# Fitting an antibody Fv to Coenzyme PQQ synthesis D

An arginine sits in a loop of Coenzyme PQQ synthesis D from Actinomycetes, just past two more on a strand. This basic stretch and a nearby hydrophobic patch form the site.

Target sequence: MTASAVPDTVPSIRTQARFRRMRGTTMVGVGPAALELSDTAVVILGHVDGRRSVARIGELVAQEFGIDADEATADVLDLVRDLAGSGVLALEAPEGP

Starting Fv: VH: QVQLQQSGGGLVQPGGSMKIFCAASGFFSNFIRLDWVRQSPEKGLEWVAEIQTIFGQTETYYAESVKGRFTITRDDSKSRMSLQMNSLRAEDTGIYYCSGEDFSGEYWGQGTTVTVSS VL: DIQLTQTPLSLPVSLGDQASISCRSSQSFSQEFPYSFLHWYLQKPGQSPKLLIYKVSKLASGVPDRFSGSGSGTDFTLKISSVEAEDLGVYFCSQDYDGTTFGGGTKLEIK

All structures and binding effects here come from computation, not experiment. Numbering is sequential along each chain. Binder residues are marked HC (heavy chain) or LC (light chain); unmarked residues are the target's.

## Round 1

For predicted binding, HC I54Y with HC E59Y is strongly detrimental. In CDR-H2, HC Ile54 lies against Phe19, Arg20 and Arg21; tyrosine trades Arg21 for Thr26. HC Tyr59 reaches Thr15 and Phe19, where glutamate made no lasting contact. The rings may fit this strand poorly, and the start remains the working design.

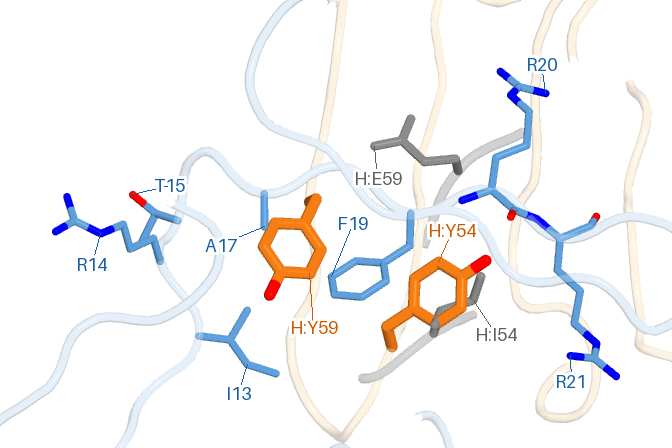
HC I54Y and HC E59Y near target Thr15, Phe19, Arg20 and Arg21, with old side chains gray, new ones orange and the target's blue. Only one of the repeated predictions is pictured each time, with dashes for its possible hydrogen bonds; the description keeps to bonds found in a majority of the models.

## Round 2

What HC R33D and HC E106D do to predicted binding is strengthen it. HC Arg33 in CDR-H1 hydrogen-bonds to the Arg21 backbone but puts positive charge near Arg23; aspartate drops both interactions. HC Asp106 in CDR-H3 keeps the salt bridge to Arg23. Relieved repulsion may explain the gain, though neither mutation is isolated. Both enter the working design.

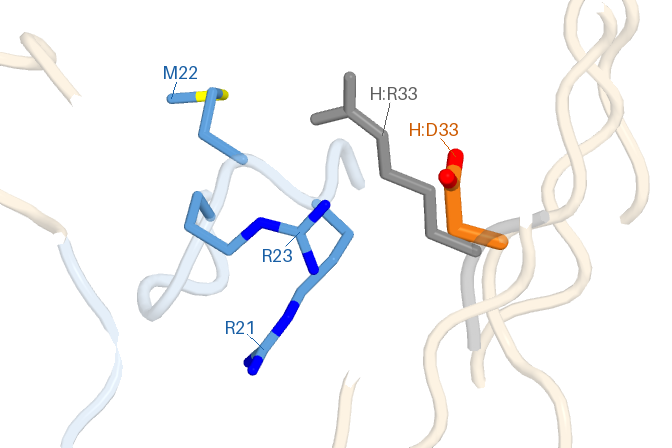
HC R33D beside target Arg21, Met22 and Arg23.

## Round 3

The HC E50H, HC D106Q variant shows a large predicted loss against the working design. HC Glu50 pairs with Arg20 and HC Asp106 with Arg23. Histidine loses its partner and glutamine only grazes Arg23, so two missing salt bridges are the likely cost.

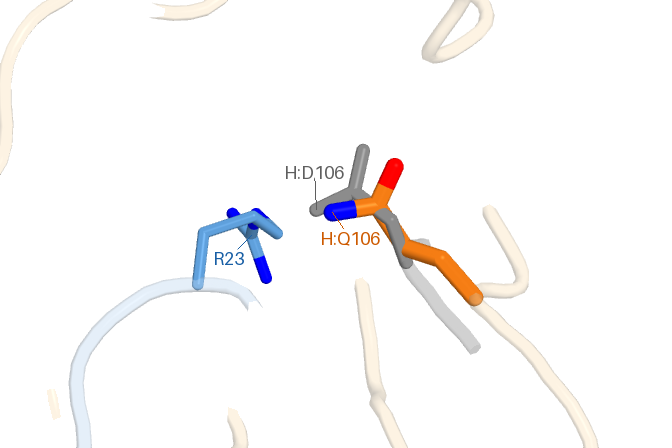
HC D106Q beside target Arg23.

## Round 4

Once HC I32Q and HC F55I are introduced, the modelled binder is neither much tighter nor much weaker. HC Ile32 rests on Arg21, which glutamine merely brushes. HC Phe55 covers the hydrophobic patch of Ile13, Phe19, Val42, Leu45 and Gly46. Isoleucine retains Phe19, Val42 and Leu45, apparently enough. The working design stands.

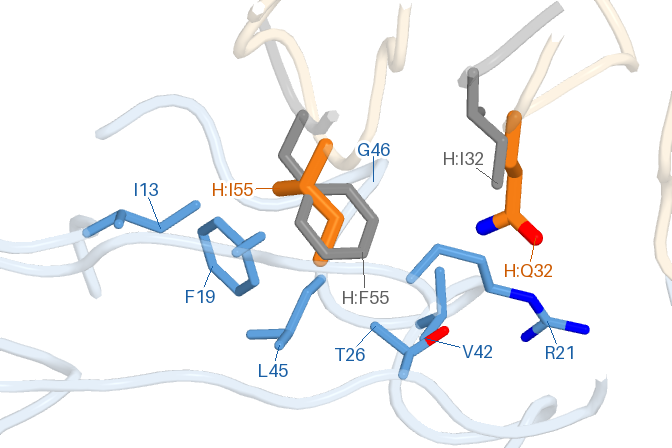
HC F55I and HC I32Q among target Phe19, Arg21, Val42 and Leu45.

## Round 5

Should HC I54T and LC F37Y be adopted, the target is expected to be held far more weakly. HC Ile54 lines the strand, while LC Phe37 in CDR-L1 meets Met22 and Thr25. Both replacements add a hydroxyl where nonpolar packing served, but no reliable complex emerges to test that explanation.

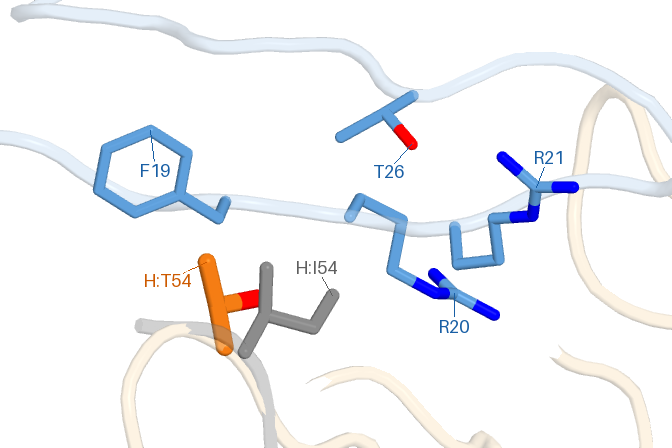
HC I54T, overlaid on the earlier pose, near target Phe19, Arg20 and Arg21.

## Round 6

HC D106R with LC Y35F is highly detrimental to computed binding. The bridge to Arg23 becomes a meeting of positive charges, and HC Glu101 loses its own bridge to that arginine. LC Phe35 still touches Glu36 but lacks tyrosine's hydrogen-bonding hydroxyl. Both changes plausibly contribute.

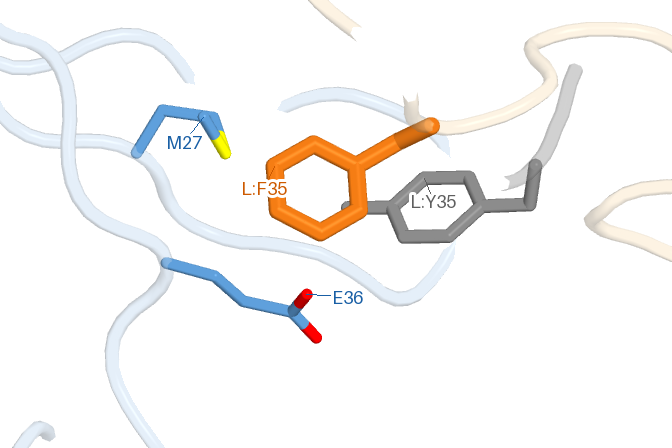
LC Y35F near target Met27 and Glu36, with the old binder overlaid on the new pose.

## Round 7

LC H39Y and LC K55S sharply weaken predicted binding. LC His39 sits against Arg23, while LC Lys55 in CDR-L2 hydrogen-bonds to Gly24 and Thr25 and pairs with Glu36. The variant docks differently, with tyrosine skimming Phe19 and serine disengaged. Crowding at Arg23 or the missing lysine could be responsible.

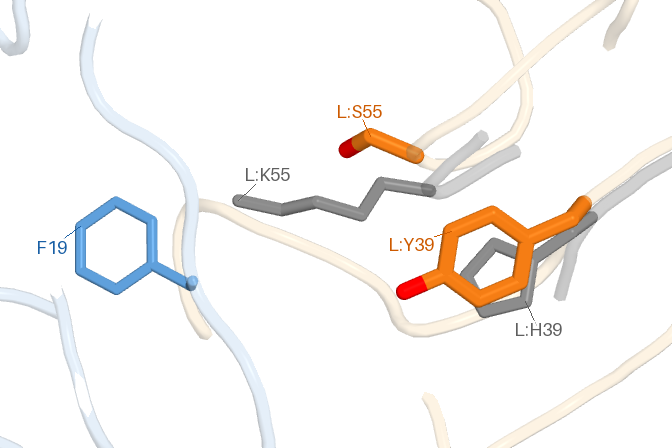
LC K55S and LC H39Y with target Phe19, the old binder overlaid on the new pose.

## Round 8

For HC F55W with LC Y54F, the computed result is a large loss. Tryptophan keeps the patch except Ile13, and LC framework position 54 still meets Arg23 and Gly24. HC Phe31 displaces HC Ile32 as a contact for Arg21. These modest shifts do not explain so large a drop.

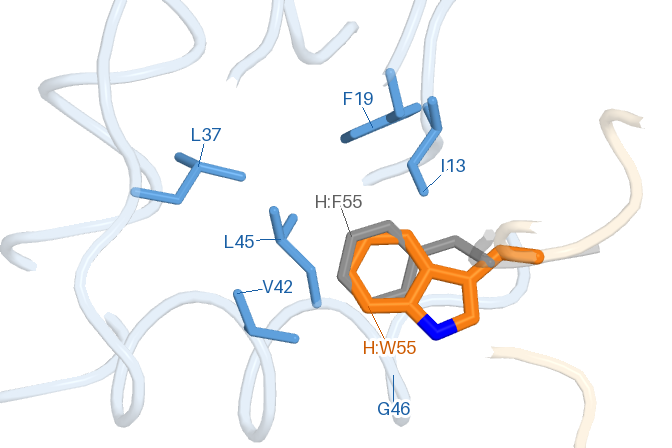
HC F55W near target Ile13, Phe19, Val42 and Leu45.

## Round 9

With HC F55S and HC D106G, the Fv becomes a much weaker predicted binder. Serine retains only Leu45 from the patch, and glycine cannot form a salt bridge with Arg23. Either loss could matter, though this bridge also disappears in rounds 3 and 6.

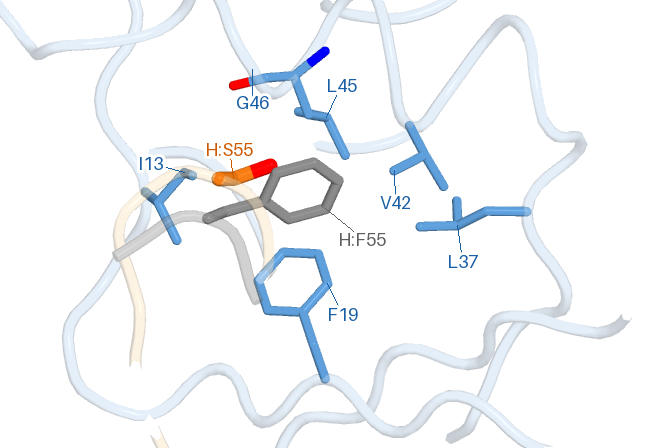
HC F55S near target Phe19, Val42 and Leu45.

## Round 10

Should HC Q52Y and LC H39Y be adopted, the modelled hold will be far weaker. HC Gln52 lies along Arg20 and Arg21, hydrogen-bonding to the latter's backbone, and LC His39 flanks Arg23. Tyrosines may be too bulky here, but the variant's placement is too uncertain to tell.

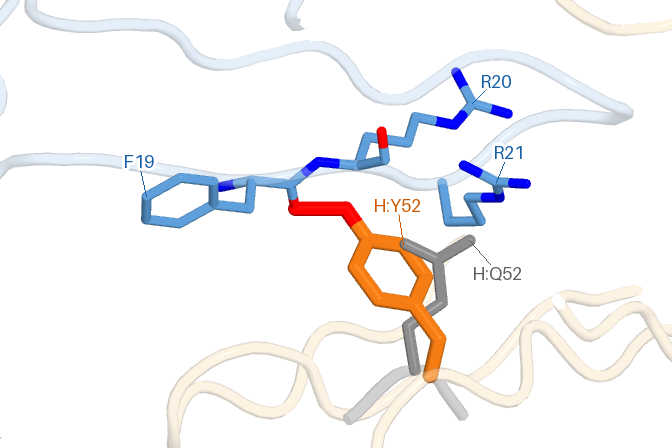
HC Q52Y beside target Phe19, Arg20 and Arg21.

## Round 11

For predicted binding, HC F55Q with LC Y35G is severely detrimental. No dependable pose is found. Presumably a polar amide suits phenylalanine's hydrophobic patch poorly, and glycine offers nothing to replace tyrosine's packing and hydrogen bond with Glu36.

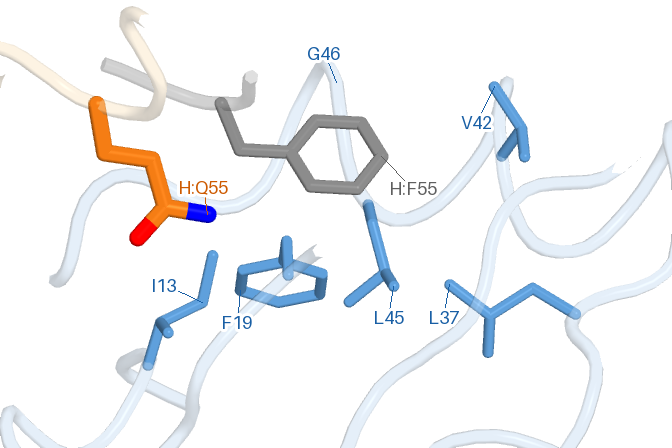
HC F55Q, overlaid on the earlier pose, near target Phe19, Val42 and Leu45.

## Round 12

HC D102S and HC F103L strengthen predicted binding. In CDR-H3, HC Asp102 has no stable partner, and serine just grazes Arg21. HC Phe103 meets Arg21 and Val42, whereas leucine meets Asp39 and Val42 on the helix. HC Glu101 regains a hydrogen bond to the Gly24 backbone, suggesting a better-seated loop. Both mutations join the working design.

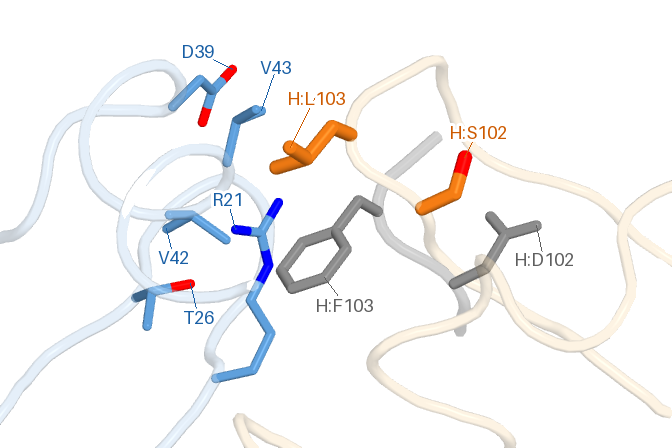
HC F103L and HC D102S near target Arg21, Asp39 and Val42.

## Round 13

For HC F55A with LC Y97L, the prediction is rough parity with the working design. Alanine retains just Phe19 and Leu45, and LC Tyr97's faint contacts with Arg20 and Met22 vanish. A new hydrogen bond from HC Gln52 to Arg20 may compensate. HC position 55 apparently does not need a ring, but neither mutation is kept.

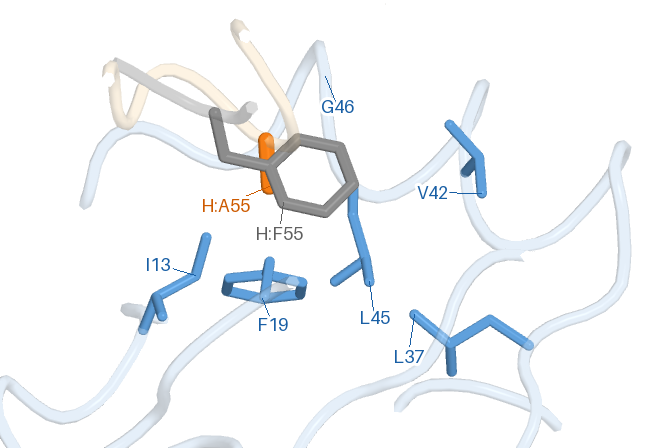
HC F55A near target Phe19, Val42 and Leu45.

## Round 14

Once HC L103F and LC Y35F are introduced, the Fv is a weaker predicted binder. The restored HC Phe103 keeps Asp39 but exchanges Val42 for Val43. LC Phe35 again forfeits the hydrogen bond to Glu36, so the loss cannot be assigned to leucine's removal alone.

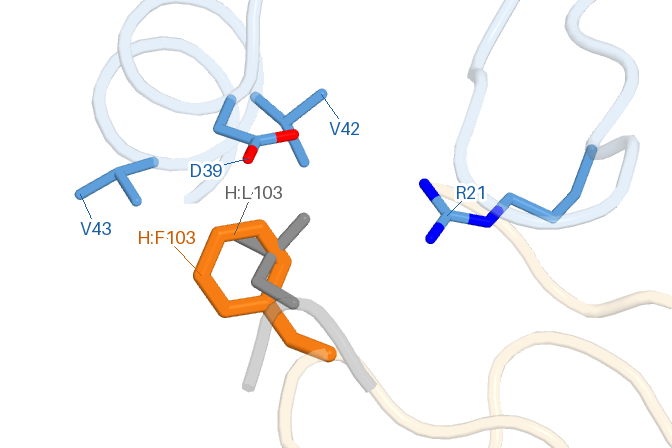
HC L103F near target Asp39, Val42 and Val43.

## Round 15

Should HC Q57E and HC E101N be adopted, the target is expected to be held more weakly. HC Gln57 hydrogen-bonds to the Ala17 backbone and touches Phe19; glutamate does neither. HC Glu101 bridges both Arg21 and Arg23, while asparagine manages only a hydrogen bond to Arg21. Added negative charge seemingly cannot substitute for a well-placed carboxylate.

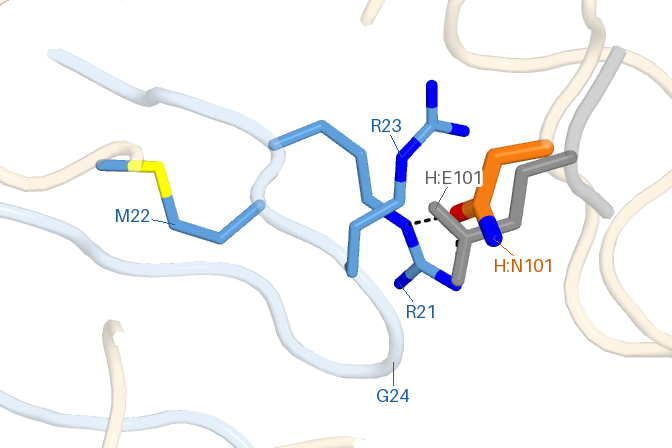
HC E101N beside target Arg21, Arg23 and Gly24.

## The final design

The best design comes from round 12 and carries HC R33D, HC D102S, HC F103L and HC E106D. Its interface is confidently modelled, and it is predicted to bind better than the start.

Final Fv: VH: QVQLQQSGGGLVQPGGSMKIFCAASGFFSNFIDLDWVRQSPEKGLEWVAEIQTIFGQTETYYAESVKGRFTITRDDSKSRMSLQMNSLRAEDTGIYYCSGESLSGDYWGQGTTVTVSS VL: DIQLTQTPLSLPVSLGDQASISCRSSQSFSQEFPYSFLHWYLQKPGQSPKLLIYKVSKLASGVPDRFSGSGSGTDFTLKISSVEAEDLGVYFCSQDYDGTTFGGGTKLEIK

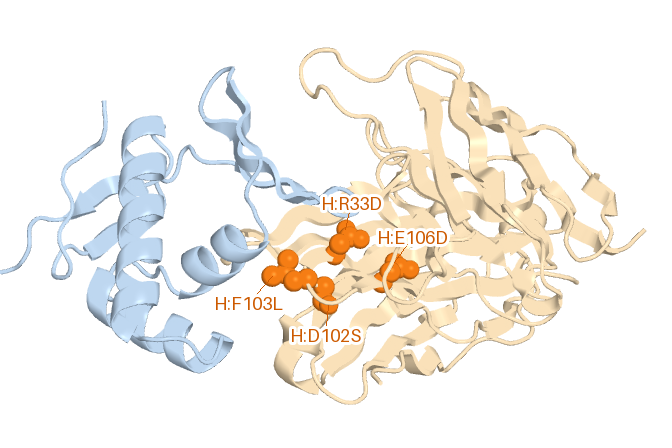
The whole final complex, target pale blue and binder pale orange, with side chains that differ from the start as orange spheres.

## What this target wants

Because mutations come in pairs, single-position preferences remain inferences. The predictions favor carboxylates at HC 101 and HC 106 for Arg21 and Arg23, and disfavor nearby arginine at HC 33 or HC 106. They favor keeping LC His39 beside Arg23, and LC Tyr35 and LC Lys55 as partners for Glu36.

Along the strand, they favor HC Gln52 and HC Gln57 for backbone hydrogen bonds and HC Ile54 for packing. On the helix, they favor HC Leu103, accompanied by HC Ser102. The hydrophobic patch accepts phenylalanine, isoleucine or alanine at HC 55, whereas variants with serine, glutamine or tryptophan fare poorly. Above all, the predictions argue against removing the acids around Arg23 or crowding the interface with new tyrosines.